# Redesigning a minibinder for 5-carboxymethyl-2-hydroxymuconate delta-isomerase

The target was a bacterial 5-carboxymethyl-2-hydroxymuconate delta-isomerase.

Target sequence: MPHFYAECSDNIRREADLPALFAQVNAFLFGTGLFPLAGIRSRAIWLDTWQMADGRHDYAFVHMTLKIGAGRSLACQQQVGEQLFALIQQHFAPLMAQRYLALSLVIEVLPAELSYKQNNVHALFADVARS

Starting binder: SLRNKKEIKILKKQLDIVSVAQLKMLQLSDDMTDAYKSGRGGISLSKEGFDAFMEFKTAFMDVMFERHQYLQKRIKELSQ

This is the structural model for those sequences.
């Protein structure tokens, strides 16, 4: 953990460049030191059935969720959220200038008692924090 | 400058120490959670013990994150 989700209206599939966004998101999250590299996983969910507002224009949206484990204060989460959202805004700025687009980000904290994990990729990066 | 290069080297060493400490806390947190939920690792942990650990983790991560952010900012400034 963490998990980054981008729920996207399908009308921006060719324009959103989510692989580039995810590279930046993953690098940012690792650069905080708050998260193990092998736990960072980003994905897109493309929606083929959706409506934004009144549906009368070619509106687009990207609703993003960052799911994290417990053990960071609200203040820490707010700093991460602000820096992450600034990066997201920068990525989508050209698209925002060209079309109707809504961006949103929420951080969701998952309880430790209800989280179950097994990930054999962590061993590959045991010393990465020192790079 | 050469002075900046020497200071950057010192700051990067400090950043490595902070980063390793953060990683070790993440690893320890997984072990403490397992101990609380199932007694894995040959120890058991009460709810009170687990709650105390999570409070410590929260404080530790707050301090380490602020230090990490400071060191990265200083290195970036001196690298300009």
């Amino acid at each position: 953990m963490p998990h980054f989700y981008a729920e996207c209206s399908d009308n921006i599939r060719r324009e959103a460049d989510l692989p580039a966004l995810f590279a930046q998101v993953n690098a940012f999250l690792f650069g905080t030191g708050l998260f193990p590299l092998a736990g960072i996983r980003s994905r897109a969910i493309w929606l083929d059935t959706w409506q934004m507002a009144d549906g009368r224009h070619d509106y687009a949206f990207v609703h993003m969720t960052l799911k994290i484990g417990a053990g960071r204060s609200l203040a820490c989460q707010q700093q991460v959220g602000e820096q992450l959202f600034a990066l997201i805004q920068q990525h989508f700025a050209p698209l925002m200038a060209q079309r109707y687009l809504a961006l949103s980000l929420v951080i969701e904290v998952l309880p430790a008692e209800l989280s179950y994990k097994q990930n054999n990729v962590h061993a590959l990066f045991a010393d990465v924090a020192r790079s | 400058s050469l002075r900046n290069k020497k200071e950057i080297k010192i700051l990067k060493k400090q950043l490595d120490i902070v980063s390793v400490a953060q990683l070790k806390m993440l690893q320890l947190s997984d072990d403490m959670t397992d101990a609380y939920k199932s007694g894995r690792g040959g120890i058991s942990l009460s709810k009170e013990g687990f709650d105390a650990f999570m409070e410590f983790k929260t404080a530790f991560m707050d301090v380490m994150f602020e230090r990490h952010q400071y060191l990265q900012k200083r290195i970036k400034e001196l690298s300009q």

Every structure and outcome below reflects a computed view of the interface, and none was measured in a lab.

## 1. Q22F and T33V

The first candidate changed helix 1 of the starting binder, its parent. Q22 had hydrogen-bonded to the backbone of target G33, and T33 had rested against target A112. The candidate ranked lower and was dropped. It could not be placed reliably on the target, perhaps partly because phenylalanine cannot replace glutamine's hydrogen bond.

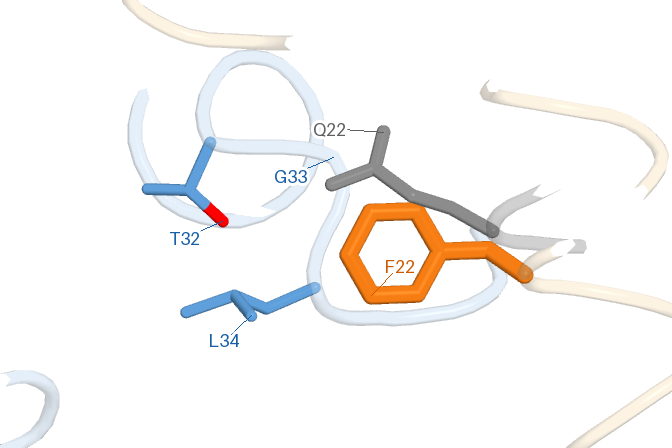
Q22F beside target T32, G33 and L34, with the old side chain gray, the new one orange and the target's residues blue. Each close-up shows one of several predicted models, with close polar atoms joined by dashes; the text counts only contacts that most of the models share.

## 2. K37A, M54I, M61D and Q72Y

In the parent, K37 touched target E113, S115 and Y116, M54 met target A70, M61 lay against target L34, and Q72 bonded to the backbone of target G31. This candidate scored far below the parent, and its position on the target was uncertain. Putting a charge beside the greasy L34 was one plausible cost.

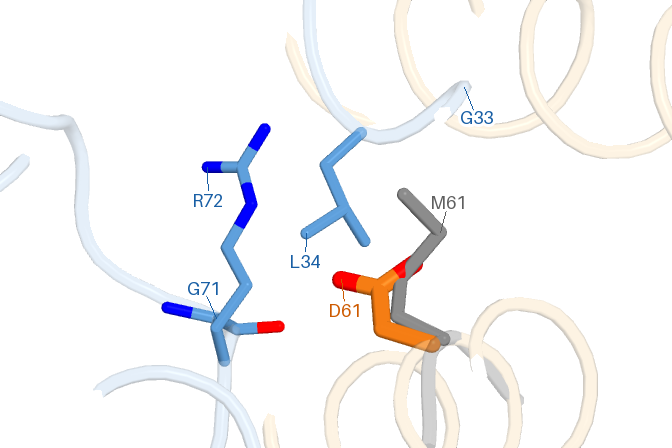
M61D laid onto the parent's pose, near target L34, G71 and R72.

## 3. L26W, M54N, D62S and H68K

Binder L26 had nestled against target L34, F35 and P36. On helix 2, M54 met target A70, D62 hydrogen-bonded to target S73, and H68 touched target G31 and T32. The set was predicted to be damaging. No dependable complex emerged, though tryptophan may have been too bulky for leucine's place.

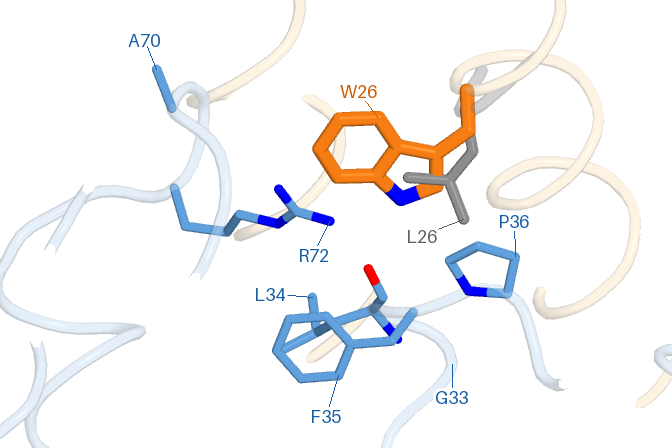
L26W laid onto the parent's pose, near target L34, F35 and P36.

## 4. L26H and F50I

This pair replaced the same leucine along with binder F50, which grazed target A112 and E113. It ranked far lower, with no trustworthy placement. The more polar histidine may have suited the target's hydrophobic L34–P36 patch poorly, but F50I could also have contributed.

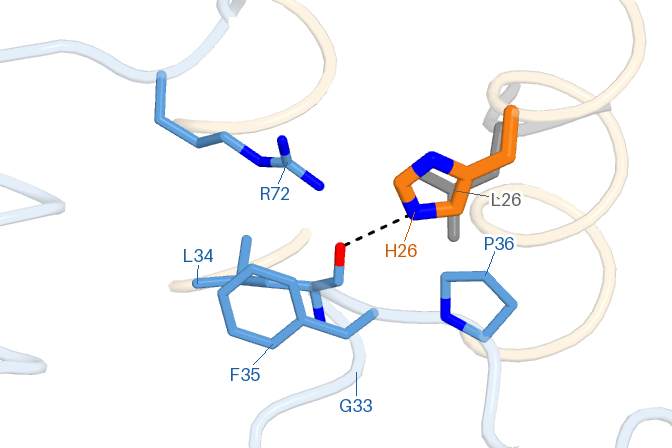
L26H beside target L34, F35 and P36.

## 5. Q22L and F65L

Binder Q22 had bonded to target G33, while the ring of F65 lay among target T32, L34, C76, Q79 and V80. The two leucines were predicted to be severely damaging and left the binding mode unresolved. Leucine offers neither a side-chain hydrogen bond nor a broad ring, and either loss could have mattered.

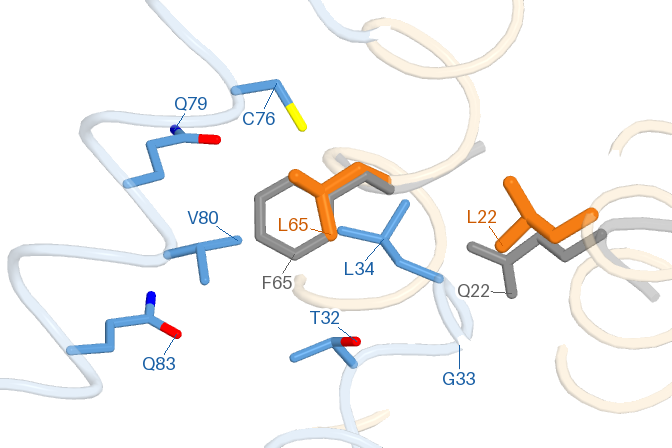
F65L and Q22L with target T32, G33, L34, C76, Q79 and V80.

## 6. F50H, M54F, T58D and F65M

These substitutions ran along helix 2, where F50 skimmed target A112 and E113, M54 met target A70, T58 met target S73, and F65 lay between the target's L34 loop and C76 helix. The candidate scored far below its parent. Without a credible complex the cause stayed open, although losing the F65 ring was again a suspect.

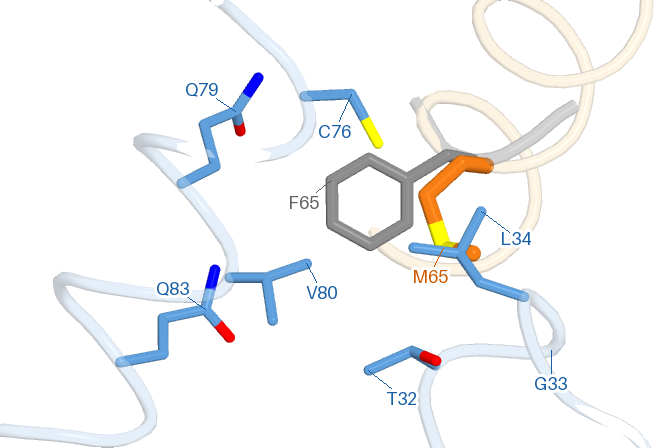
F65M laid onto the parent's pose, near target L34, C76 and V80.

## 7. V20L and H68N

Binder V20 had no lasting target contact, while H68 bonded to the backbone of target G31 and leaned on T32. The candidate ranked higher and became the parent. N68 kept the G31 bond, and L20 brushed target A129. Binder L15 and D16 picked up target R130, the latter through a salt bridge. Binder Q22 moved its bond from target G33 to T32, and T33 lost its close contact with target A112. The added grip near the target's C-terminus may have helped.

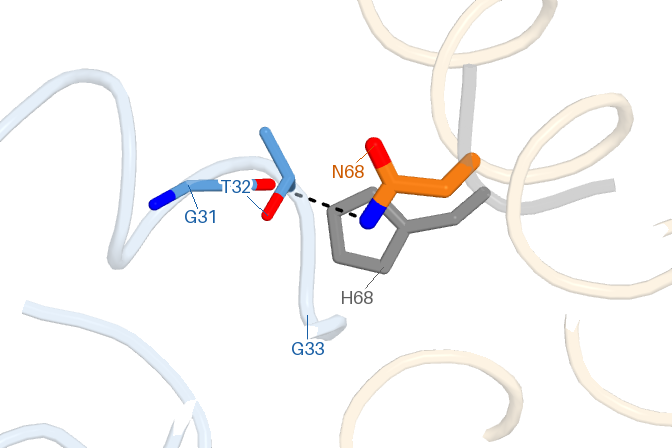
H68N beside target G31, T32 and G33.

## 8. L15D and D30Y

In the new parent, L15 lay against target R130 and D30 formed a salt bridge with target K117. Replacing both was predicted to be damaging. The binder adopted a different pose, with D15 paired to target R72 and Y30 grazing target F28 and Q83. The original contacts probably helped set its orientation.

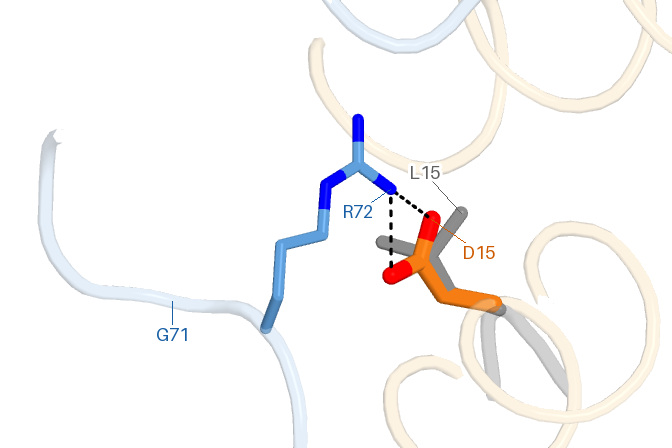
L15D near target G71 and R72, with the parent laid onto the new pose.

## 9. D16I and D62L

Both binder aspartates had polar partners on the target: R130 for D16 and S73 for D62. The candidate ranked far lower and had no convincing placement. Hydrocarbon side chains can form neither a salt bridge nor a hydrogen bond, which likely contributed.

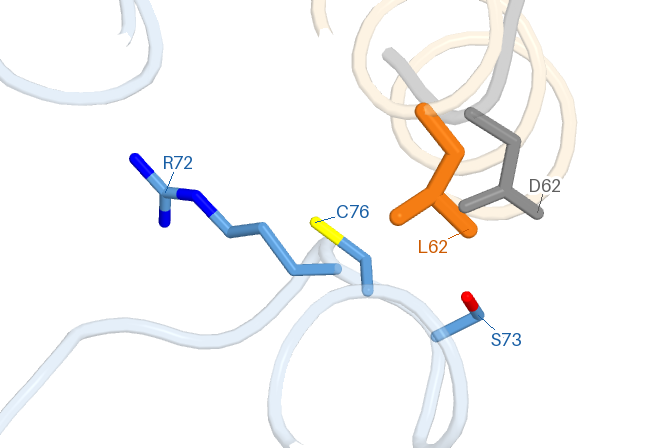
D62L laid onto the parent's pose, near target R72, S73 and C76.

## 10. L23H and N68R

Binder L23 had rested on target A129, and N68 had bonded to target G31. The pair was predicted to be tolerated, with no clear gain, so the parent stayed. R68 kept the bond and stretched along target G31–G33, while H23 skimmed target F125 and A126. Binder L15, D16 and S19 lost contacts with target A129 or R130, possibly cancelling the gains.

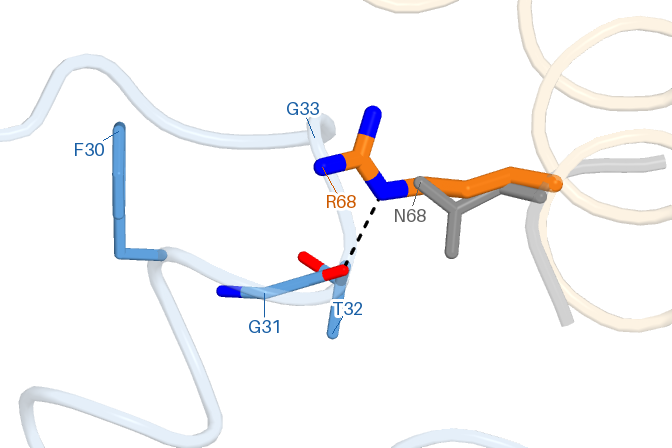
N68R beside target F30, G31, T32 and G33.

## 11. S19M and L23Y

Binder S19 had touched target A129 and R130, with L23 also against A129. This candidate scored above the parent and replaced it. M19 settled against target F30 and G31, while Y23 lightly met target H122 and A126. Binder L15 and D16 let go of R130, and Q27 lost its bond to A126. Methionine's nonpolar contact with the F30 region may have outweighed those losses, though neither substitution was tried alone.

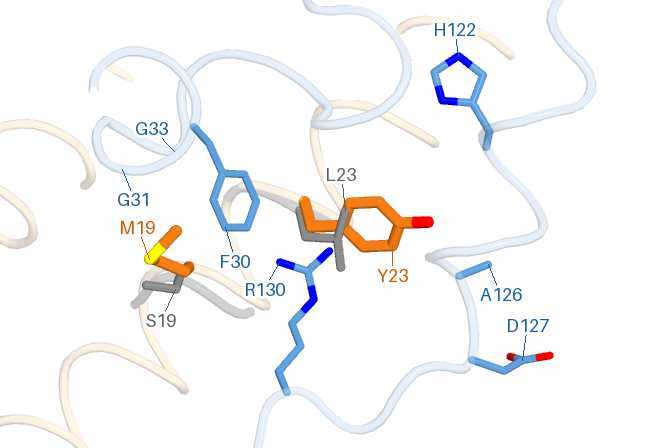
L23Y and S19M with target F30, G31, H122, A126 and R130.

## 12. K24E, T33F, K57F and E66Q

Binder K24 had no regular partner, and T33 and E66 only grazed target A112 and Q79, respectively. K57 bonded to the backbone of target A70 and touched G71, but sat near the target's positive R72. The set was predicted to be advantageous and was carried forward.

E24 formed a salt bridge with target R130, F33 spread over target A112, S115 and K117, F57 lay against target G71 and R72, and Q66 hydrogen-bonded to target Q79. Better charge matching and broader packing were both plausible reasons.

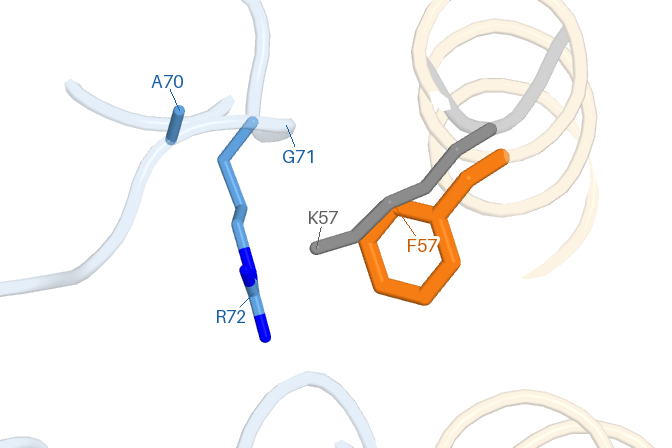
K57F beside target A70, G71 and R72.

## 13. E7M, K13A, I17V and A35I

None of these helix 1 residues had kept contact with the target. The candidate ranked higher and became the parent. The replacements made no steady contacts either, so the interface did not explain the gain.

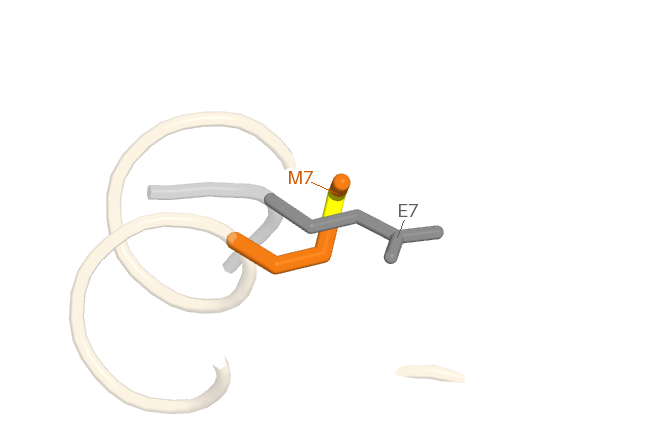
E7M, with no target residue close enough to draw.

## 14. D62S and F65M

Binder D62 still bonded to target S73, and F65 still lay between target L34 and the C76 helix. The pair was predicted to be highly damaging, and no reliable arrangement was found. Serine may have been too short for the bond, or flexible methionine a poor stand-in for a flat ring.

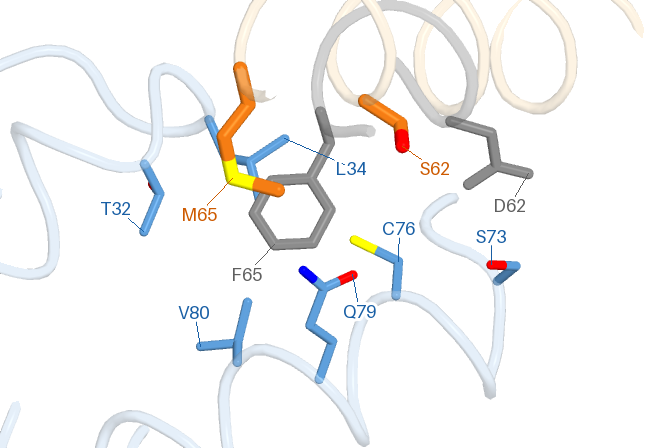
F65M and D62S with target L34, S73, C76 and V80.

## 15. E24P, F57R, D62T and F65W

The parent used E24 to pair with target R130, F57 to cover target G71 and R72, D62 to bond with target S73, and F65 to span the target's L34 loop and C76 helix. The candidate scored far below it.

W65 kept the ring's contacts and added a bond to target Q79. However, the salt bridge vanished, T62 hardly reached S73, R57 put positive charge back near R72, and binder L26 slipped off target L34 and F35. Any of these could have hurt, as could proline's tendency to break helices.

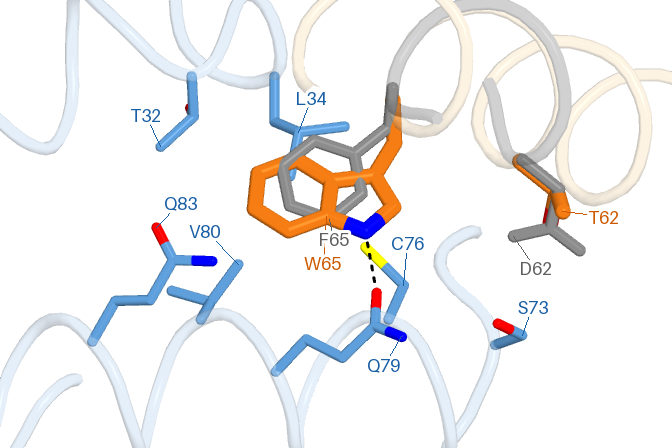
F65W and D62T with target L34, S73, C76 and Q79.

## 16. E24K, L26N, F33T and N68R

Binder E24 had paired with target R130, L26 had covered target L34–P36, F33 had met target A112, S115 and K117, and N68 had bonded to target G31 and T32. This combination ranked far lower.

K24 found no partner, N26 traded hydrophobic packing for hydrogen bonds to target R72 and the L34 backbone, and T33 retained only A112. R68 lay along target G31–G33, as it had in the tolerated candidate 10, so the helix 1 changes seemed likelier causes.

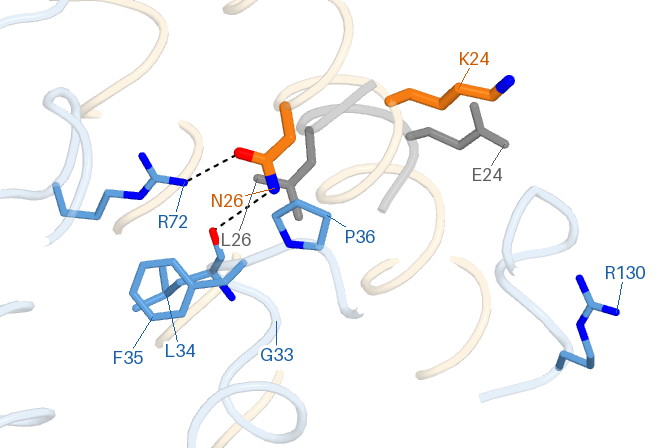
L26N and E24K with target L34, F35, P36, R72 and R130.

## 17. Q27E and F33T

Binder Q27 had only brushed target R130, while F33 reached target A112, S115 and K117. The candidate ranked about level with the parent and was not kept. E27 had no stable contact, and T33 just skimmed A112. The ring at position 33 therefore seemed dispensable, hinting that other substitutions drove candidates 12 and 16.

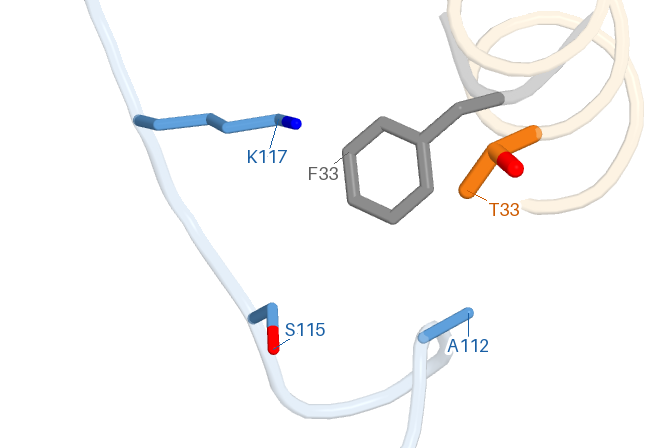
F33T beside target A112, S115 and K117.

## 18. F65N and N68Q

Binder F65 had sat among target T32, L34, C76, Q79 and V80, with N68 bonded to the backbone of target G31 and T32. The pair was predicted to be strongly damaging, leaving the complex poorly defined. A small polar amide was probably a bad match for the ring's largely nonpolar site.

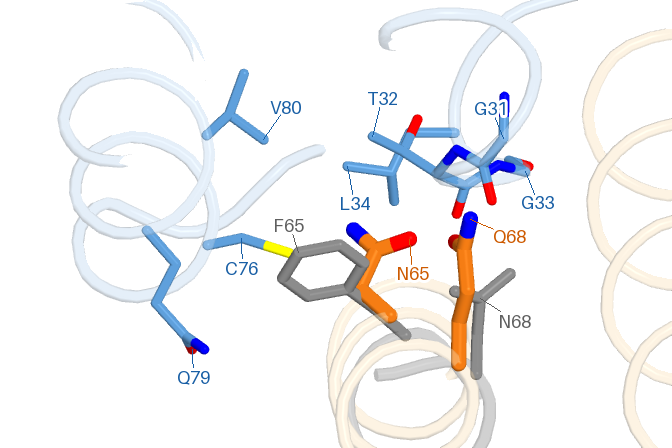
F65N and N68Q laid onto the parent's pose, near target G31, T32, L34, C76 and V80.

## 19. M61F and Q66Y

Binder M61 had leaned on target L34, and Q66 had hydrogen-bonded to target Q79. The candidate scored below the parent. F61 kept the L34 contact, but Y66 found no partner, and binder F33 and F65 lost target K117 and V80, respectively. The missing bond, or a rigid ring crowding F65, may have been responsible.

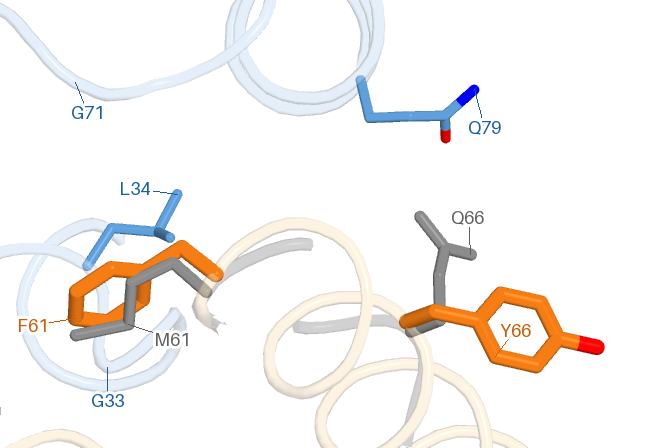
M61F and Q66Y with target G33, L34, G71 and Q79.

## The final design

Candidate 13 was the best overall, ranking far higher than the start with a confidently predicted interface. It carried V20L and H68N from candidate 7, S19M and L23Y from candidate 11, K24E, T33F, K57F and E66Q from candidate 12, and its own E7M, K13A, I17V and A35I.

Final binder: SLRNKKMIKILKAQLDVVMLAQYEMLQLSDDMFDIYKSGRGGISLSKEGFDAFMEFFTAFMDVMFQRNQYLQKRIKELSQ

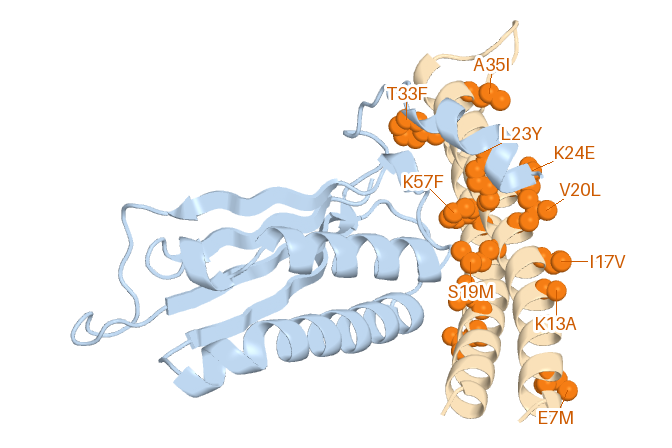
The final complex, with the target pale blue, the binder pale orange and side chains that differ from the start shown as orange spheres.

## What this target wants from a binder

Substitutions always came in groups, so lessons about single positions are inferences. The predictions favored a hydrophobic center around target L34, built from phenylalanine at binder position 65, leucine at 26 and methionine at 61. Every candidate that changed one of these ranked lower, whether the replacement was polar or another hydrophobic residue.

Around that center, they favored hydrogen-bonding side chains: Q22, N68 and Q72 for the target's G31–T32 backbone, D62 for target S73, and Q66 and Q69 for target Q79 and Q83. Acids at binder positions 24 and 30 suited target R130 and K117, while nonpolar M19 and F57 suited the areas near target F30 and R72. Position 33 appeared to tolerate threonine, and 68 arginine.

The predictions argued against polar or resized side chains in the center, replacing Q22 or D62, proline within helix 1, and positive charge facing target R72 or R130.